Our target is PyrR, a bacterial protein that regulates pyrimidine biosynthesis. The site we are looking at spans a helix, short stretches of strand and several loops, with both hydrophobic and charged side chains on offer.

Here is the target: MTELPITPKDINEILNNLTSMLLETIQKWEDIVFIGIRSGGVLVAKKVVDLLEEKTGKTLLLGALDIALYRDDLSKMRFYPEVRSTDIPFSVDGKIVILVDDVINTGRSVRAAIDHIVDLGRPMRIYLMVLFDRGGREFPIQADYVGKQVELSDEKIIKIEASENSGSAFDVIISEVDR

And here is our starting point, a helical minibinder of 94 residues: SEDEEDEEEEEEEARKEAEKMFAEMRKKLEEVRELLESGKFTKEEVEIAYSKFTRVAFDVYFHLKKNGLDDMMDELYELVDEAEELKELFKKLQ

A model of the two together, with the target as the first chain:
């Protein structure tokens, strides 16, 4: 159970713990790739990768699902819609994928992300890392690395945003469901 | 007023930071171009170079979105487009 609010110091501690869990369980970094789900997952993944690179001296690969670096301006369209290469600039074949999201609730987005990754190639294994687990699963999906378990009423939304504060990787925002 | 000066100063600093980030992004793009044009590369070297470019592109994207600098998004997309064109060009030469 997590006490709220979540401070920048708390966020840094959670990220260091996630990084430590990976260091304890990952033996070979050559076959590891990181893929973040949407902007929240990419923010978490990027920070964890930065910390891991500092500690291991290795260069790690990071990609994203559902971040649109493509332009949808019709006047400059040059590709068929199915060409998508800059968000995941590496092969997933034979890799151990660390799939990263900021918050897991029902598991729907994670299930969709797994399906997408399997469409891209044939990973050897997919592990799931989340910053927050708020419960409420609708699928038999559980993260292998959990930063913090949190309890929020169904009327609350938790999300993360990039922070300009040098003492924190991102801000955690809890708001009401619009209705 | 002081509130208007503070907001203007903050926006100016965000734009200056964005320019530095774009310079880094262009540097990574040139590193990819030079690697591919050398003709002496492994698959892993190309993946690392593109990943480094892409990570800087994520940094630019988040910075522009956080600071409401939508007028600078075209420059981001242009650099991403250049990276895609380089990749497609070298696929055809392989």

Every structure and binding effect here is computed, not measured. Swaps are always in the binder, and each design is compared with the template, meaning the best design so far.

## Design 1: positions 58, 78, 81 and 84

Carrying F58E/E78L/D81K/E84D, the binder is predicted to bind far worse than the template, and no reliable pose emerges. In the template, F58 on our second helix rests against the target's V42, G63, A64 and L69. On our third helix, D81 pairs with the target's R71, E78 just grazes it, and E84 hydrogen-bonds to the target's S85 and T86. Burying a charge at 58 and reversing one at 81 could both be costly. We discard this design.

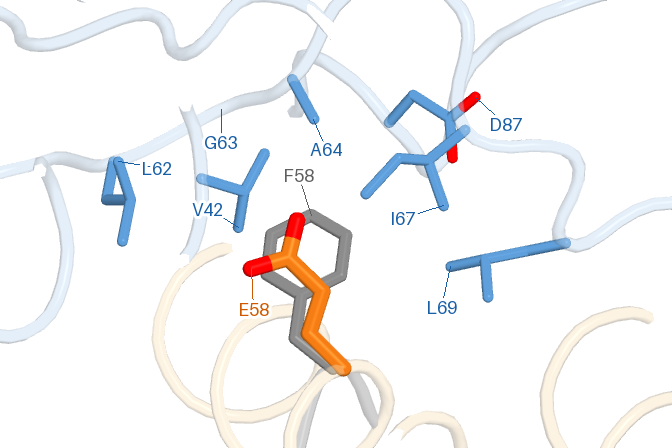
F58E laid onto the template's pose near target V42, A64 and L69, with the old side chain gray, the new one orange and target residues blue. In every panel, a dashed line is a polar contact in that particular model; the description keeps to bonds found in a majority of the models.

## Design 2: positions 77 and 80

Placed in the template, Y77A/V80K shifts predicted binding favorably. Y77 lies against the target's L69, Y70 and R71, whereas the small alanine meets its P81. V80 trades packing on the target's L69 for a lysine salt bridge to its D87, and our F58 leaves L69 too. The third helix seems to settle differently against the target, though we cannot credit either swap alone. This becomes our template.

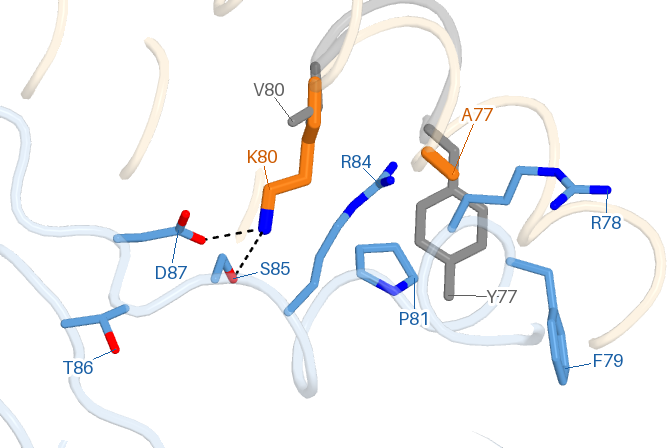
Y77A/V80K with target P81, R84 and D87.

## Design 3: positions 55 and 61

Relative to the template, R55K/Y61E makes the modelled interaction stronger. R55 bridges the target's D50 and E53. Lysine gives up D50, keeps E53 and the packing on L62, and adds packing on K46 and a hydrogen bond to the L60 backbone. Y61, by now hardly in contact, becomes a glutamate paired with the target's R38. Our K65 also finds the target's E82, while our K80 loses its bridge. Better matched polar partners plausibly explain the gain, and we keep both swaps.

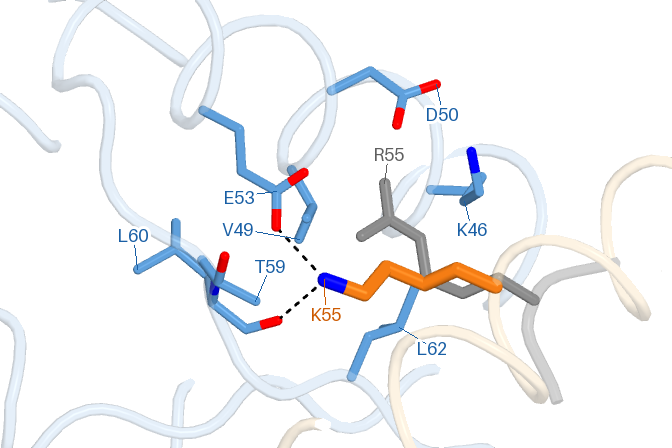
R55K among target K46, D50, E53, L60 and L62.

## Design 4: positions 58 and 66

F58Q/K66N is predicted to be very unfavorable, leaving no trustworthy pose. The template's F58 covers the target's V42, L62, G63 and A64, while K66 lies along its A162 to E164. This is another collapse with a polar residue at 58, suggesting that the patch needs a hydrophobic partner, although K66N may contribute. The template stays.

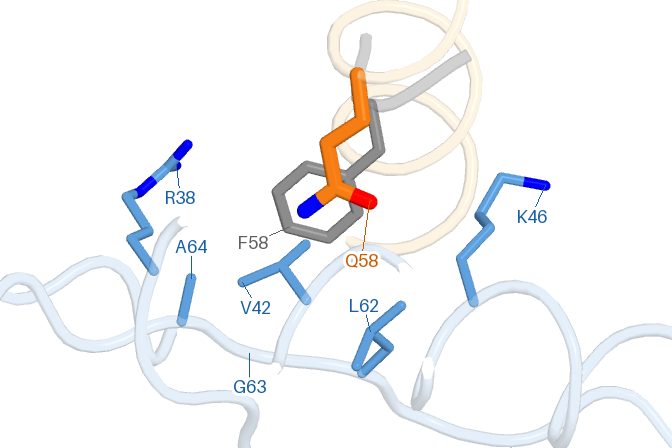
F58Q near target V42, L62, G63 and A64.

## Design 5: positions 66 and 67

The expected effect of K66A/N67H on affinity is beneficial. Alanine still packs along the target's A162 to E164, despite losing the lysine's hydrogen bond to the S163 backbone. N67 has no lasting contact, but histidine reaches the target's E164. Close packing at this end of the helix apparently matters more than that hydrogen bond. We carry both forward.

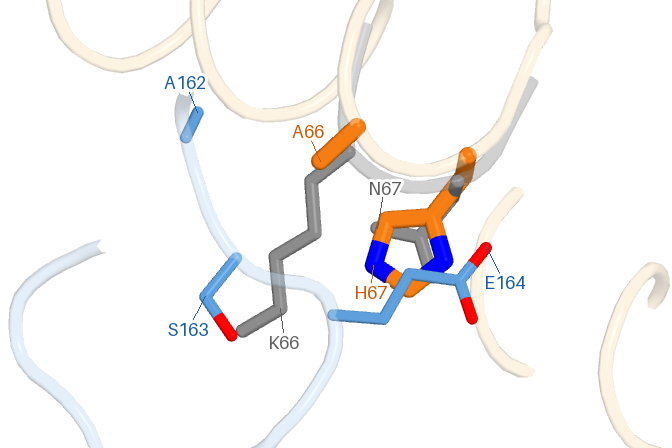
K66A/N67H beside target A162, S163 and E164.

## Design 6: positions 47 and 67

With E47M/H67D, the binder is impaired in predicted binding. Methionine still packs on the target's F90 but cannot make the glutamate's hydrogen bond to the S91 backbone. Our S51 loses its bond to the target's L62 backbone as well. Aspartate at 67 hardly reaches the target's E164, whose charge it shares. Either end could explain the loss, and we keep neither swap.

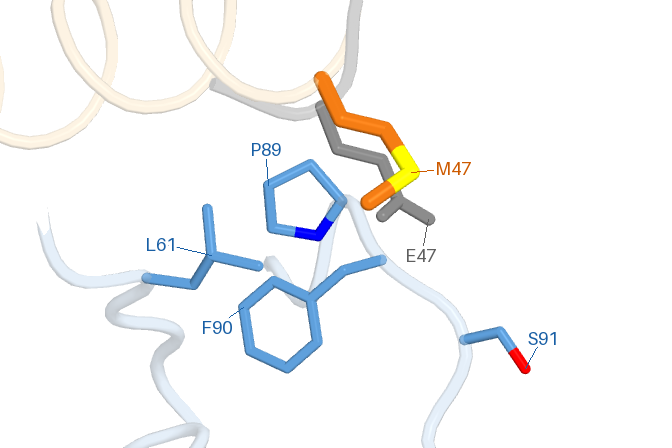
E47M near target F90 and S91.

## Design 7: positions 48, 50, 57 and 58

Introduced into the template, I48V/Y50L/A57S/F58I moves computed binding in a favorable direction. Isoleucine at 58 keeps the target's V42 and L62, exchanging G63 and A64 for K46, so an aromatic ring is not required. Leucine at 50 packs on the target's P89, as tyrosine does. Valine at 48 loosens the contact with the target's T59, and serine at 57, unlike the alanine, brushes its D87. Our T54 also gains a hydrogen bond to D87. The smaller hydrophobic residues may seat the helix better, but the credit is shared. All four enter the template.

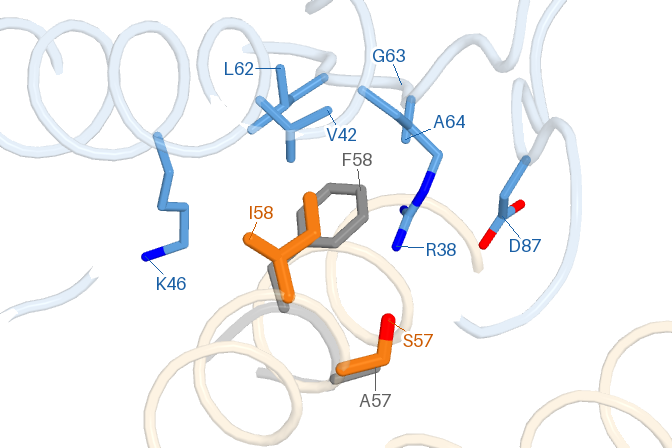
F58I/A57S with target V42, K46, L62 and D87.

## Design 8: positions 2 and 13

Compared with the template, E2D/E13K makes the predicted interaction neither stronger nor weaker. Both positions lie on our first helix and make no lasting target contact before or after, which probably explains why even a charge reversal goes unnoticed. We leave them out.

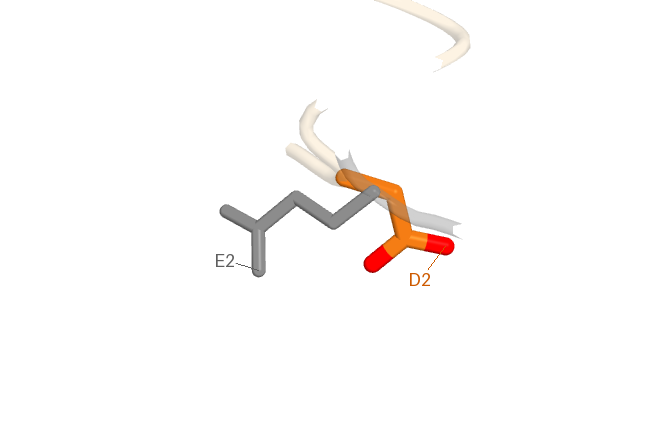
E2D, with no target residue close enough to be drawn.

## Design 9: positions 47 and 77

E47K/A77G comes out unfavorable in the predictions. Lysine, like methionine earlier, keeps the packing on the target's F90 and loses the hydrogen bond to its S91 backbone, pointing again to the carboxylate. Position 77 is now out of contact with either residue, but glycine could destabilize our third helix. The template stands.

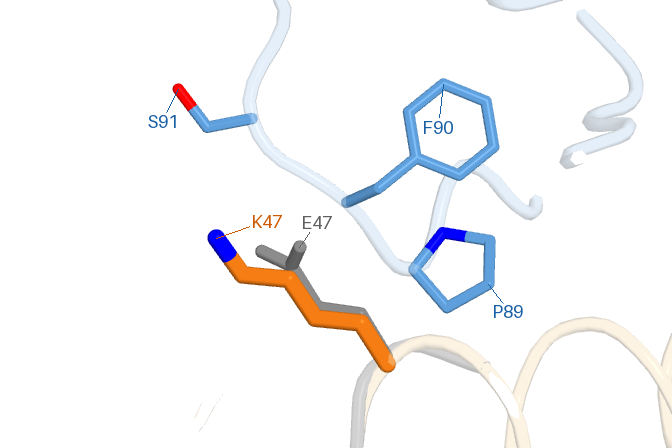
E47K near target P89, F90 and S91.

## Design 10: positions 51, 55, 61 and 67

For S51W/K55W/E61R/H67T, the expected effect on affinity is severely detrimental, with no dependable pose. The template's small S51 sits against the target's L61 and bonds to its L62 backbone, and K55 bridges its E53 nearby. Tryptophans probably crowd this region. Meanwhile, arginine at 61 would face the target's R38, and threonine replaces the histidine resting on its E164. We drop all four.

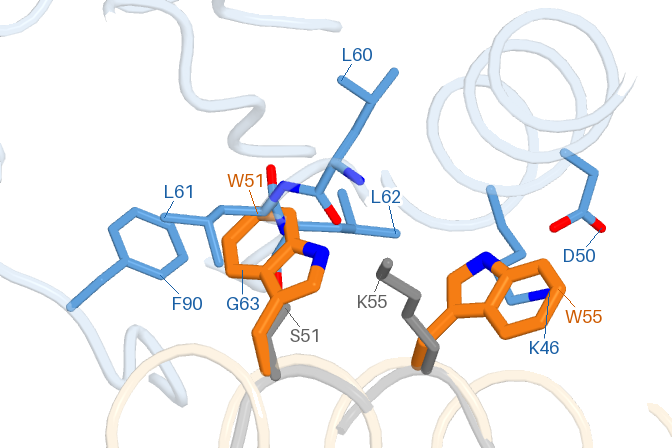
K55W/S51W laid onto the template's pose near target K46, L60, L61 and L62.

## Design 11: positions 47 and 55

Bearing E47I/K55R, the binder is heavily impaired in modelled binding. Isoleucine packs on the target's L61 and F90 but forfeits the S91 hydrogen bond. Arginine regains the target's D50, yet loses the L60 backbone bond and brings its positive charge close to K46. Our I58 also slips off that lysine. An extra salt bridge does not appear to make up for these losses, so the template holds.

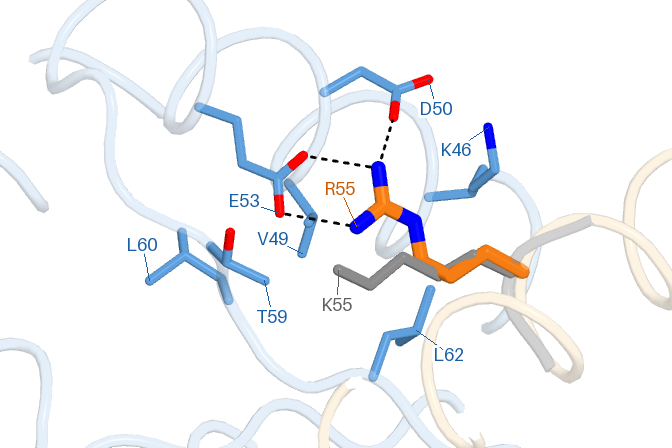
K55R among target K46, D50, E53 and L60.

## Design 12: positions 70 and 81

D70N/D81K leaves predicted binding about where it is in the template. Neither aspartate holds a target contact now. Asparagine only grazes the target's Y80, and lysine finds no partner. Notice that D81K, part of the first design's collapse, is tolerated here, where there is no bridge to the target's R71 to break. We adopt neither.

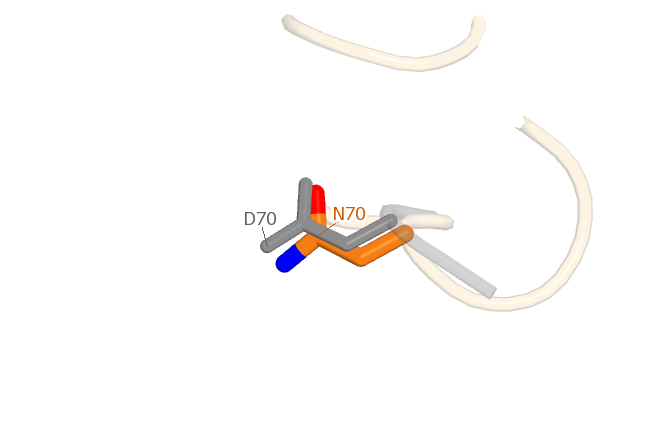
D70N, with no target residue near enough to be drawn.

## Design 13: positions 43, 52, 55 and 62

Against the template, K43L/K52N/K55R/F62H makes the computed interaction much weaker. The swaps at 43 and 52 remove only glancing contacts with the target's S91 and T59. Arginine at 55 again gains the target's D50 at the expense of the L60 backbone. F62 covers the target's S39, V42, L43 and A162, whereas the smaller, more polar histidine keeps only L43 and A162. Positions 55 and 62 are the likelier causes, and we discard the set.

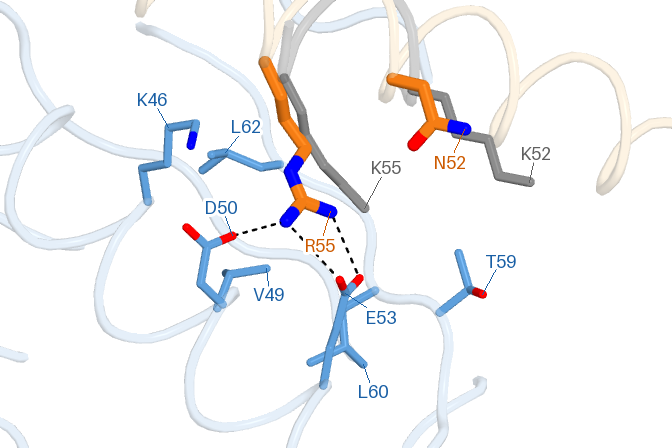
K55R/K52N near target D50, E53, T59 and L60.

## Design 14: positions 70 and 74

D70N/D74E has essentially no predicted effect on binding. These are conservative changes on our third helix, and neither old nor new side chains engage the target steadily. The template is unchanged.

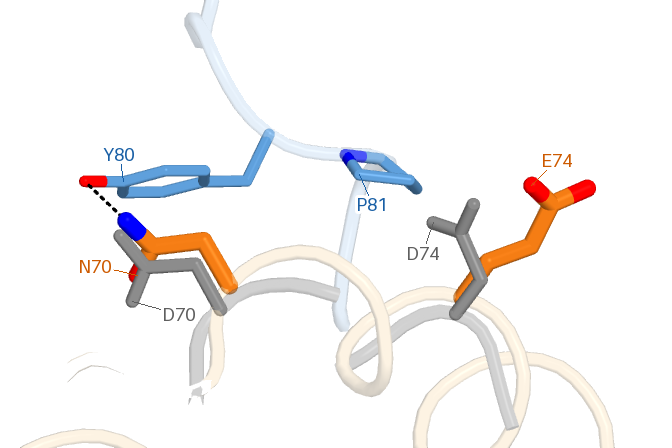
D74E/D70N with target Y80 and P81.

## Design 15: positions 67 and 81

We expect no real change in affinity from H67K/D81W. Lysine replaces the histidine's packing on the target's E164 with a hydrogen bond to its backbone, while our A66 loses touch with that residue. It looks like an even trade. Tryptophan at 81, like the aspartate, finds no partner. Neither is carried forward.

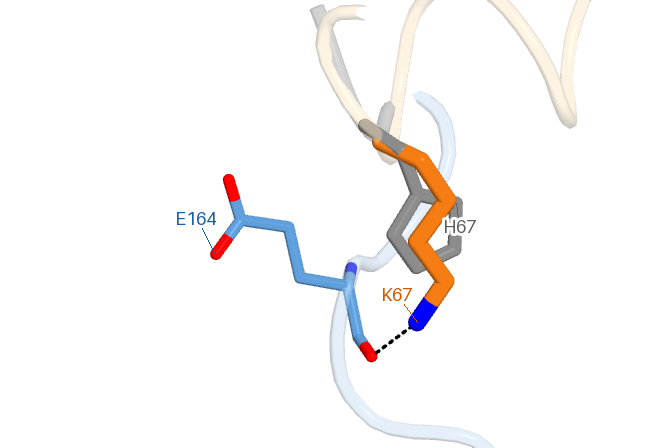
H67K beside target E164.

## Design 16: positions 55 and 61

Carrying K55P/E61K, the binder is predicted to bind much more poorly, and its placement becomes uncertain. Proline cannot reach the target's E53 or L60 as lysine does, and it probably distorts our main binding helix. Lysine at 61 would turn attraction to the target's R38 into repulsion. We stay with the template.

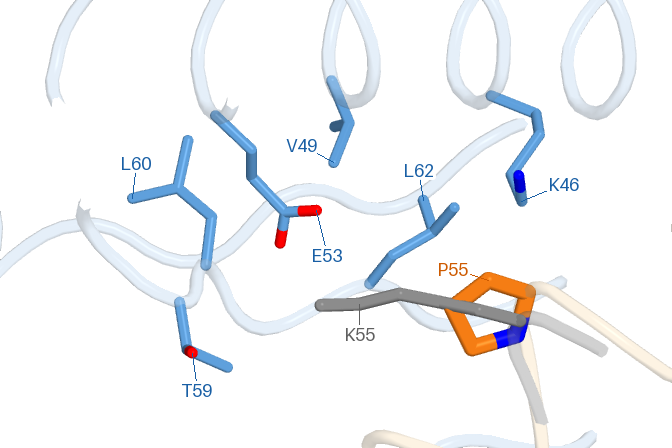
K55P laid onto the template's pose near target K46, E53, L60 and L62.

## Design 17: positions 56 and 80

Put into the template, V56K/K80M leaves modelled binding roughly as it is. Position 56 stays out of contact. K80 packs on the target's R84 but sits near its like-charged R38, and methionine sheds both, merely brushing D87. Lost packing and relieved repulsion may cancel. We pass over these swaps.

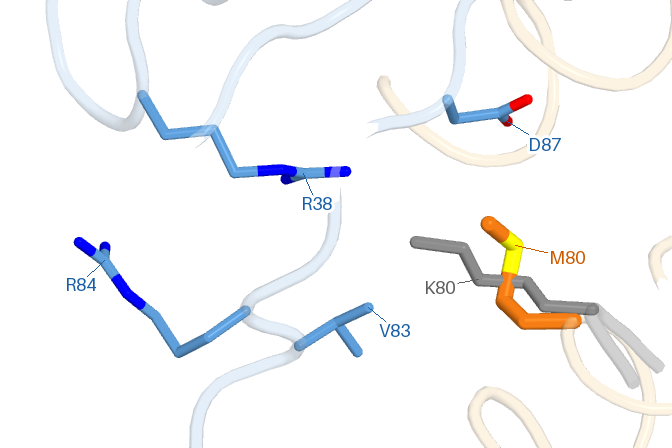
K80M with target R38, R84 and D87.

## Design 18: positions 65 and 81

Relative to the template, K65H/D81Y makes the predicted interaction no stronger and no weaker. Histidine removes a positive charge near the target's R38 but makes no lasting contact, and position 81 remains without a partner. Our K80 gains a hydrogen bond to the target's V83 backbone. The contacts do not explain why these apparent gains bring nothing. The template remains.

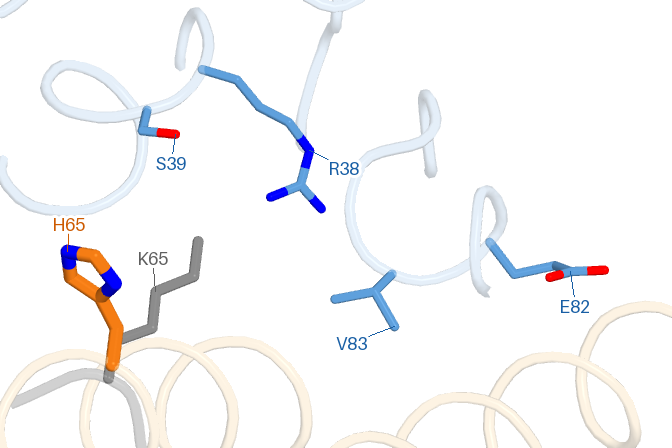
K65H near target R38, S39, E82 and V83.

## What the target asks of a binder

The best overall is design 7, predicted to bind far better than our starting point. It carries I48V/Y50L/R55K/A57S/F58I/Y61E/K66A/N67H/Y77A/V80K.

Its sequence is: SEDEEDEEEEEEEARKEAEKMFAEMRKKLEEVRELLESGKFTKEEVEVALSKFTKVSIDVEFHLKAHGLDDMMDELAELKDEAEELKELFKKLQ

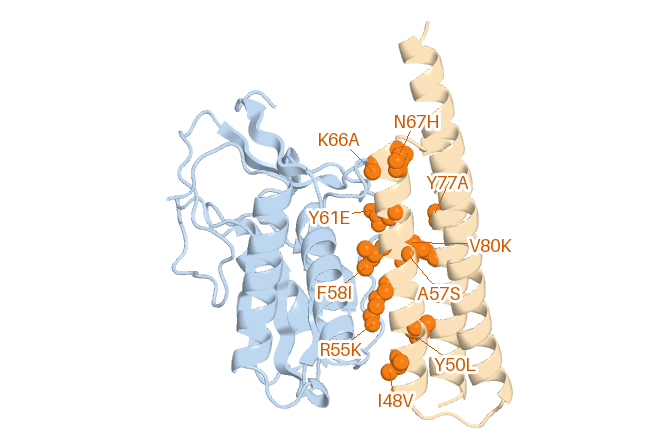
The final complex, with the target pale blue, the binder pale orange and side chains that differ from the start as orange spheres.

The predictions favor an interface carried mainly by the binder's second helix, with a hydrophobic center: isoleucine at 58 and phenylalanine at 62 over the target's V42, L43 and L62, and leucine at 50 on its P89. Around that center, they favor well-placed polar groups. Our E47, S51 and K55 bond to the target's backbone at S91, L62 and L60, and our T54 bonds to its D87. Our K55, D59 and E61 pair with the target's E53, K46 and R38, respectively. At the helix's end, alanine at 66 and histidine or lysine at 67 suit the target's loop around E164.

Since swaps always come in groups, the cautions are inferences. The predictions argue against polar residues at 58 or 62, giving up the glutamate at 47, tryptophan at 51, replacing the lysine at 55 even with arginine, and a positive charge at 61. Changes tried at binder positions 2, 13, 56, 65, 70, 74, 80 and 81 make little predicted difference once this interface is in place.